User: The target is a dimethylsulfonioproprionate lyase family protein from an unclassified Rhizobium, possibly just one domain of it: MPKRIAGKVFEKLIRPGRFALAESSSALSAQMSETFDSALGSLSHSTGILGDLRQNFHALTRNFEWTRSPSGPFASCNFDSGHAHAVLVGPGGIEERSDVRIGMLLMAPFTRFPDHIQYQARSFLALSPMEFSATQEGWKRVSIGELSYCGAGELVALRSVSKPLLCLWCNMERR

The starting design is a 71-residue minibinder: SASKLNISSLILNIAILLFKVFKNNGGGGSDDKKKKKLKKELKEAIKDRKEAFSDDEEFEEFVEKILERIR

Structure prediction before any mutation:
């Protein structure tokens, strides 16, 4: 399942969307900016594609439109101030299109994203160590470069431990 | 122009990462035909984004880098 979503999203990326380049109107707080730098630091020893992505994130720092999600069940007490996400591809993304969504999630250390129902099936690609829970089977440790999967209608949660969490998420967009 | 290059590079690097994860999680199968098809599709994605590059040298350098990563 994780590789099917990744493969489908890859196939859509063949055709470019429209670039919506603009200076961001919603910057990270100072604490979350340091969190982002720390998360990218986890990629500092990476070569190849992960190193290239680290450079891309640095070059586009002022172009990400950072937003936040409402809190919810079992969120850590620091969730509201300790998370941010940005859409990279899709509606509201840096590359505008209607067929896929790709975004990133950033969380401070020791932060739990609330339990939530994932409407669309979604794959999560770790760019930092993280823990992932879907289908109520407990927490699974996920390493940099690994995929996790949540099916449509499934309950999902994510959390960081001692290091910041950074991941990419992707799904097929509804028509 | 530099900003368009940065965006295109980000999106293509995400595509490469998704391709690699797709290939690796598919196991060690000997489906050379499927692998060849995916490489062809990645090359087309690079070509479709050529206008983000300021000249042919920038484009060819990026293509060379990508091909090295998907060997």

Where do they meet?

Model: The binder's first helix lies along a largely hydrophobic surface that includes target F10, F19, I49, L60 and L125. Its second helix sits by target I14 and P16, and its third reaches target D52. All structures and binding effects here are computed, not measured. Each step changes the parent, meaning the best design so far, and is compared with it.

User: Does combining F22Y, E41D and R49H leave the binder's affinity intact?

Model: Yes, predicted affinity is intact, and the starting design stays the parent. Y22 keeps target G7 but loses K3, and the shorter D41 only grazes target I14. H49 still rests on target P16, without arginine's salt bridge to E95 or hydrogen bond to the L13 backbone. A new salt bridge from binder D48 to target R15 may offset those losses.

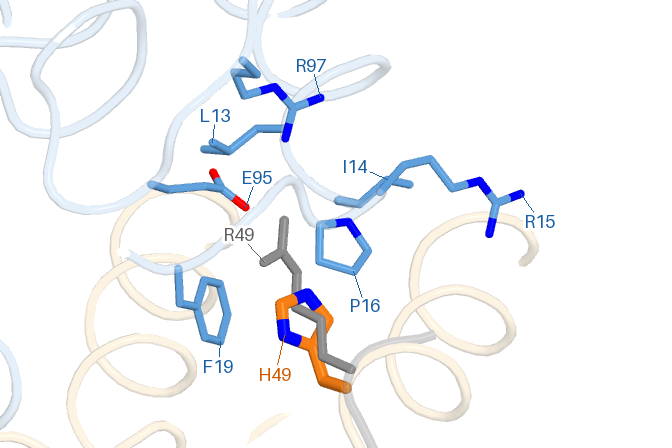
R49H near target L13, P16 and E95, with the old side chain gray, the new one orange and target residues blue. In every panel, a dashed line is a polar contact in that particular model; the text counts only contacts that most of the models share.

User: I'm deciding whether to order D48N. Does it bind better or worse than the parent?

Model: Better; predicted binding improves, and D48N is carried forward. On the second helix, aspartate simply leans on target P16. Asparagine keeps that contact and adds a hydrogen bond to the target I14 backbone. Its amide can donate to a backbone carbonyl, as a carboxylate cannot, which plausibly explains the gain.

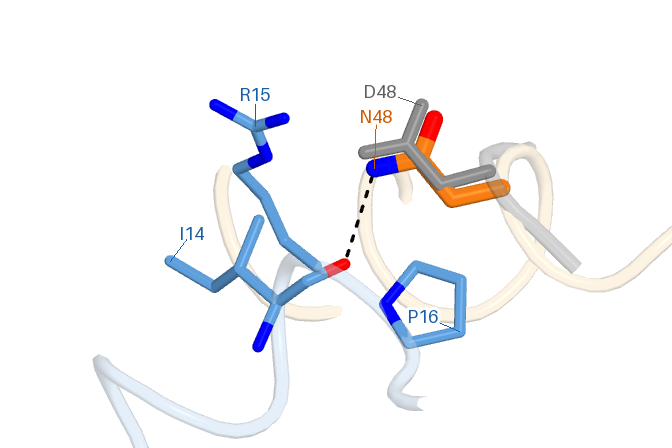
D48N beside target I14, R15 and P16.

User: Is binding enhanced by N13S, E41Q and A45M together?

Model: Yes, it is predicted to be enhanced, and all three join the parent. On the second helix, Q41 replaces a like-charge encounter with target E11 with a hydrogen bond. M45 covers target F10, L13 and I14, where alanine reaches only I14. On the first helix, S13 gives up asparagine's hydrogen bond to target N56. Less repulsion and fuller packing are likely reasons, though no change is isolated.

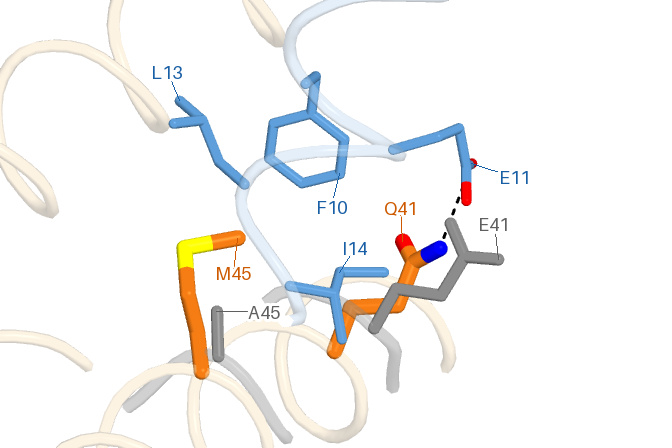
E41Q and A45M with target F10, E11, L13 and I14.

User: Do S8A and F19Y make the binder stickier?

Model: Yes, stickier in the model, so both are kept. The local contacts don't explain it: binder position 8 still just brushes target F19, and binder Y19 meets target F10 as phenylalanine does. Elsewhere, binder I11 gains contact with target E95, and binder R49 hydrogen-bonds to the target R15 backbone. Alanine may also steady the first helix.

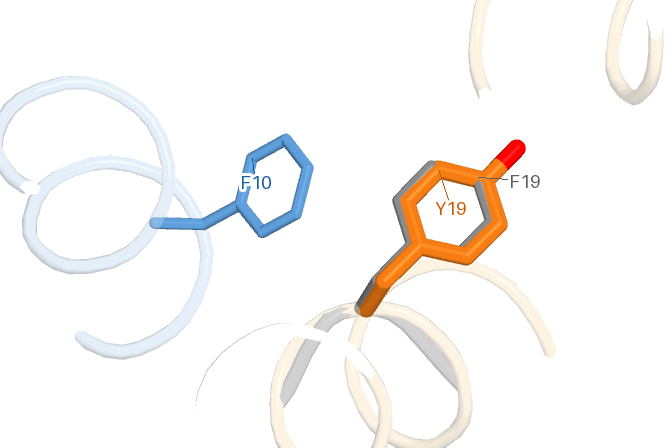
F19Y next to target F10.

User: Does affinity stay intact with E44P, E51Q and K65R?

Model: No, predicted affinity drops, and the parent stands. P44 largely loses glutamate's contact with target I14, Q51 lets go of target F19, and position 65 remains marginal to target D52. Binder Q41 also leaves target I14. Proline is a natural suspect because it disrupts helical hydrogen bonding, but the other changes may contribute.

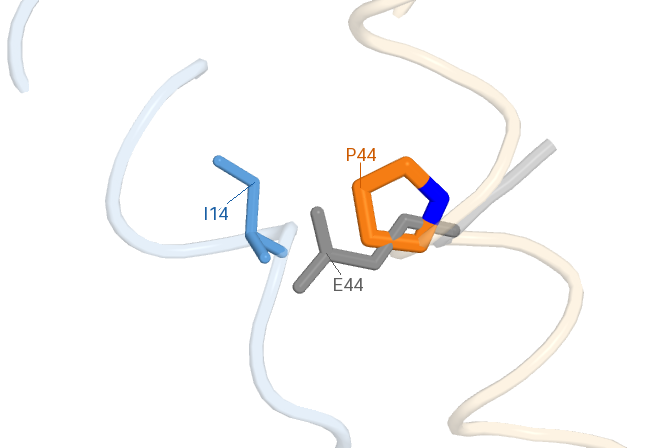
E44P beside target I14.

User: If I order I11R, should I expect better or worse binding?

Model: Far worse; predicted binding falls sharply, so it is dropped. Isoleucine on the first helix rests against target E95. Arginine forms a salt bridge there, hydrogen-bonds to the target L13 backbone and touches P16 and F19, but also nears the positive target R97. Binder R49 already uses these partners, so a second arginine probably brings crowding and excess charge. The hydrogen bonds from binder Q41 and N48 disappear too.

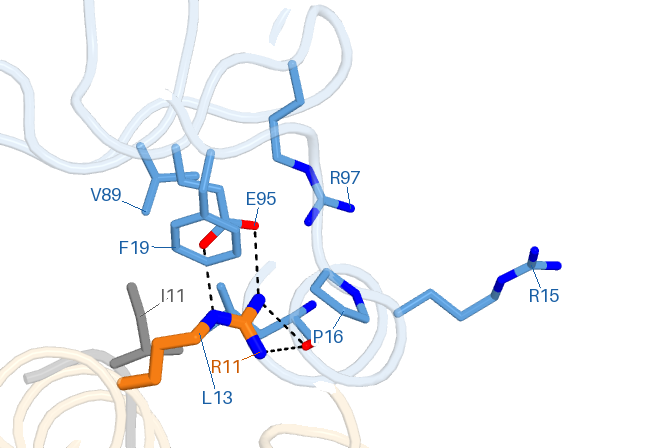
I11R among target L13, P16, F19, E95 and R97.

User: Does K4F enhance binding?

Model: No, predicted binding is essentially unaltered, and the parent keeps K4. At the start of the first helix, lysine lies against target F19, and phenylalanine extends that to L21. Extra hydrophobic contact at this edge seems to count for little.

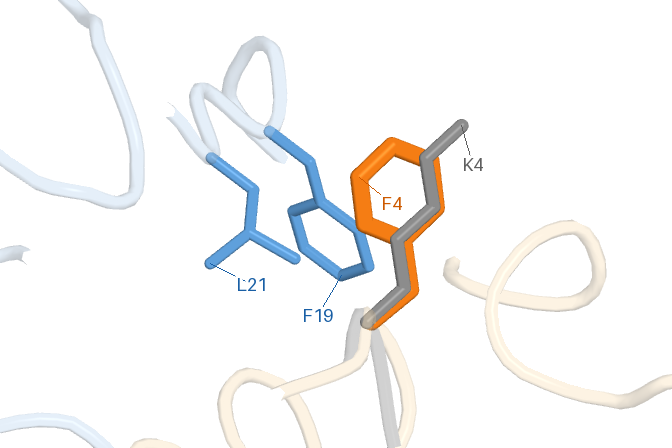
K4F with target F19 and L21.

User: Is the binder stickier with K4F, S9A and I16M together?

Model: No, it is modelled as about equally sticky, and none is kept. F4 again reaches target F19 and L21. A9 lacks serine's hydroxyl but hydrogen-bonds to target N56 through the backbone, and M16 meets target I49 as isoleucine does. The contacts are largely preserved, which fits the result.

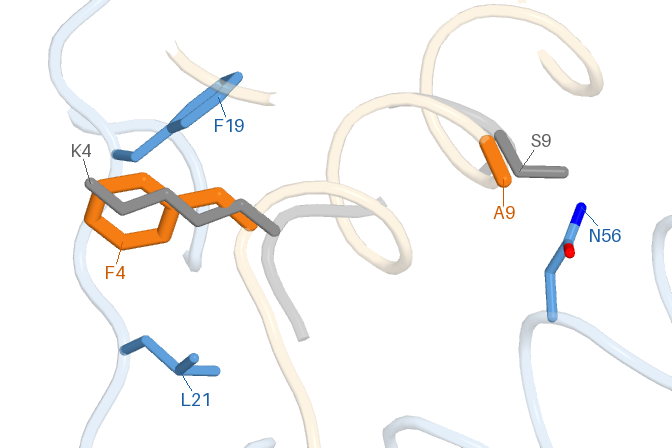
K4F and S9A with target F19, L21 and N56.

User: Does N25D leave affinity intact?

Model: Yes, computed affinity holds, with no gain to displace the parent. In the loop after the first helix, asparagine hydrogen-bonds to target K3. Aspartate stays against that lysine but loses the bond and forms no salt bridge, suggesting that this polar contact matters little.

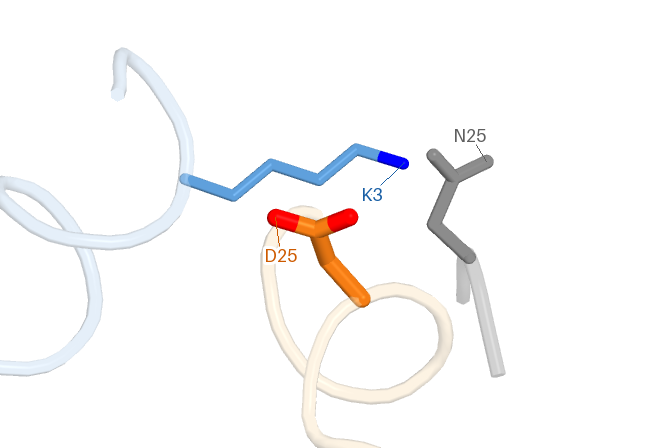
N25D beside target K3.

User: I'm weighing an order for R49M. Is it better or worse than the parent?

Model: Much worse by prediction, so R49 stays. From the second helix, arginine hydrogen-bonds to the backbone of target L13 and R15, lies across P16 and F19, and pairs with E95, despite R97 nearby. Methionine retains only target F19. It is long and flexible but cannot donate hydrogen bonds, so it probably leaves those polar groups unsatisfied.

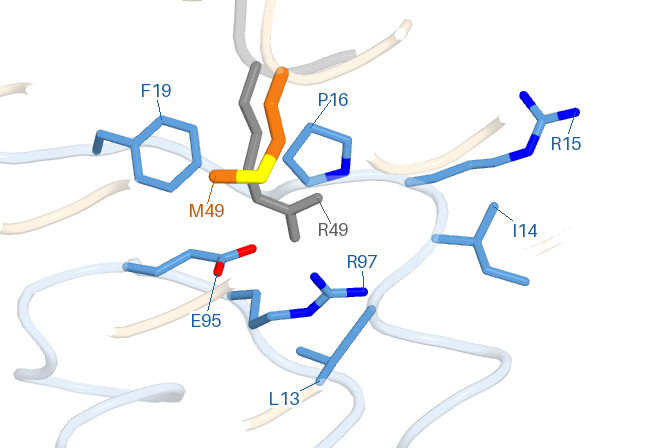
R49M with target L13, R15, P16, F19 and E95.

User: Is binding enhanced by I7L?

Model: No, it is essentially unaltered in the prediction, and I7 remains. Both isomers sit on the first helix against target F19, L21 and I94, so this patch appears indifferent to where the side chain branches.

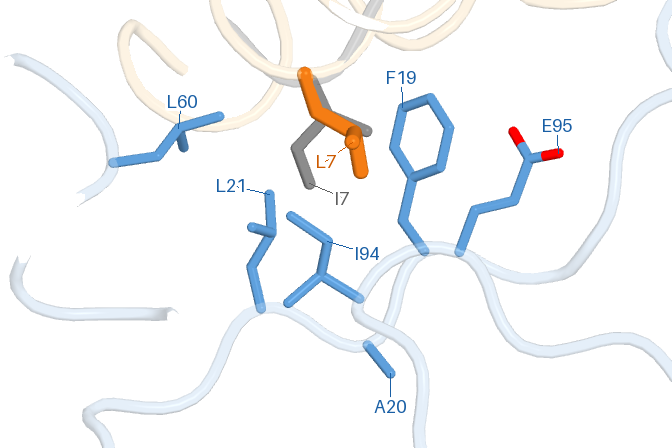
I7L near target F19, L21 and I94.

User: Does pairing S9A with A15G make the binder stickier?

Model: No, it is predicted to be less sticky, and neither is kept. A9 loses the hydrogen bond to target N56 this time, and G15 lacks the methyl group that meets target F10. Binder F22 also slips off target A6 and F10. Since S9A is tolerated in an earlier combination, glycine is the likelier cause, perhaps by leaving a gap and loosening the first helix.

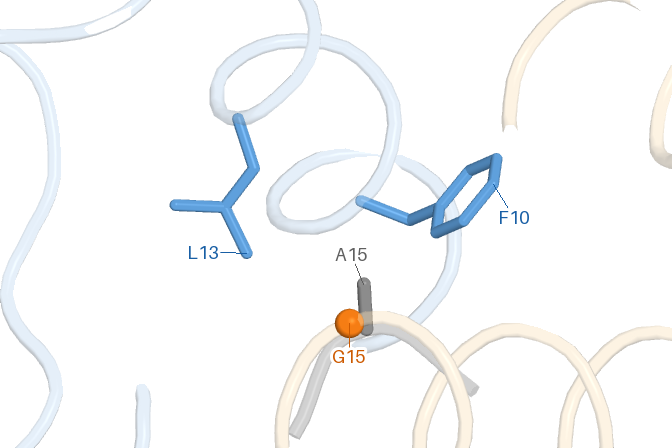
A15G near target F10 and L13.

User: Does affinity survive R49I?

Model: No, predicted affinity drops steeply, and the parent is unchanged. The new isoleucine holds on to target P16 and F19 but loses the backbone hydrogen bonds and the E95 salt bridge. Hydrophobic contact alone seems a poor substitute for arginine's polar tip.

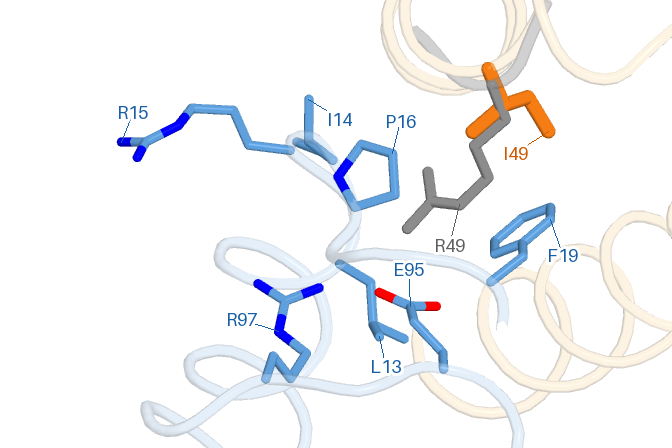
R49I with target L13, R15, P16, F19 and E95.

User: Would an order combining A2I, I7L and R49L bind better or worse?

Model: Far worse, the model says, and all three are discarded. Position 2 goes from fleeting contact to nothing steady, L7 keeps isoleucine's partners, and L49 retains only target F19. I7L is neutral alone, so R49L is the likely cause, echoing methionine and isoleucine. Histidine is tolerated there without the salt bridge, though in the starting design and with other changes, so polarity may matter more than that particular pairing.

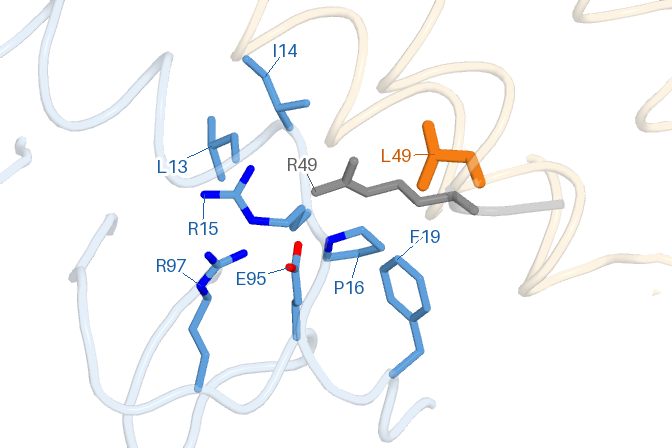
R49L with target L13, R15, P16, F19 and E95.

User: Does F22V enhance binding?

Model: No, computed binding is about the same, so F22 stays. At the end of the first helix, phenylalanine spans target K3, A6, G7 and F10, while valine reaches only K3 and A6. Binder L42 picks up target F10, which may compensate.

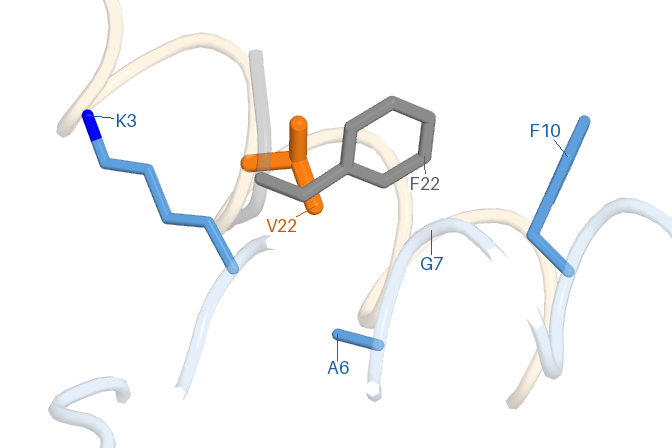
F22V with target K3, A6, G7 and F10.

User: Do I7T, Y19K and F22M make it stickier?

Model: No, it is expected to be about equally sticky, and the parent stands. T7 keeps target F19 and I94 but loses L21. K19 still lies against target F10, presumably through its hydrocarbon stem, and M22 keeps target K3, A6 and G7 but not F10. Binder R49 loses its hold on target R15 and F19, yet keeps L13 and E95. Enough of the interface apparently remains.

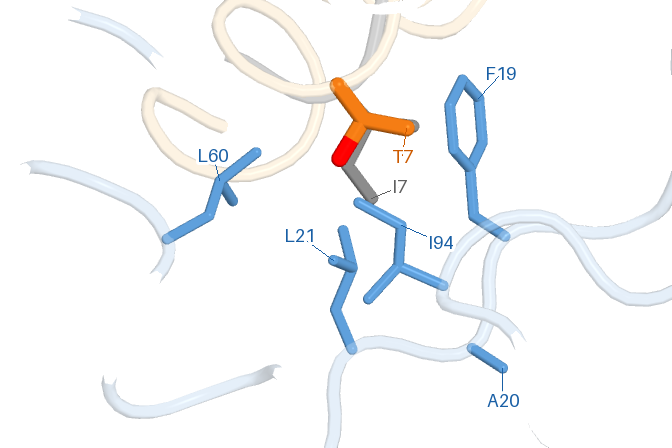
I7T near target F19, L21 and I94.

User: Do N25Y, I46A and S54E leave affinity intact?

Model: Yes, predicted affinity is intact, but none is carried forward. Y25 touches target K3 without asparagine's hydrogen bond, again suggesting that bond is dispensable. Binder positions 46 and 54 make no lasting target contact before or after.

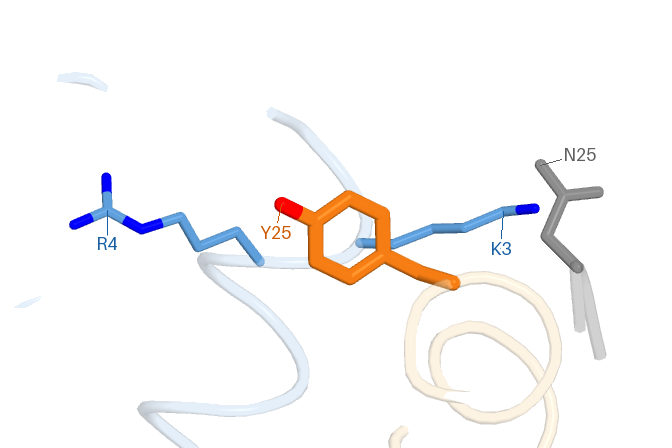
N25Y near target K3 and R4, with the old binder laid onto the new pose.

User: Which design comes out best overall?

Model: The parent from the fourth step, carrying S8A, N13S, F19Y, E41Q, A45M and D48N. It is predicted to bind far better than the start, with a confidently modelled interface.

Its sequence is: SASKLNIASLILSIAILLYKVFKNNGGGGSDDKKKKKLKKQLKEMIKNRKEAFSDDEEFEEFVEKILERIR

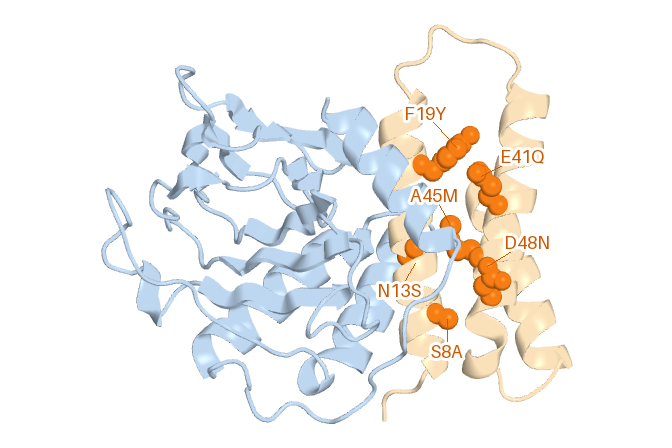
The final complex, with the target pale blue, the binder pale orange and side chains that differ from the start as orange spheres.

User: What does this target want from a binder?

Model: The predictions favor a hydrophobic face on the first helix. Binder L10 meets target F57, L60 and F64, L17 meets target I49, L50 and L125, and L18 meets target A6 and V9, although no step tests those positions. Binder I11 and A15 look worth keeping, while positions 4, 7, 22 and 25 accept some variety.

On the second helix, they favor polar side chains matched to the target's backbone: N48 for target I14, and R49 for target L13 and R15, with E95 as a charge partner. Neutral Q41 beside target E11 and hydrophobic M45 over target F10, L13 and I14 are favored as part of a group with binder S13.

Above all, the predictions argue against a purely hydrophobic residue at binder position 49 or an arginine at 11. Less certainly, they argue against helix-weakening residues, namely glycine at 15 and proline at 44.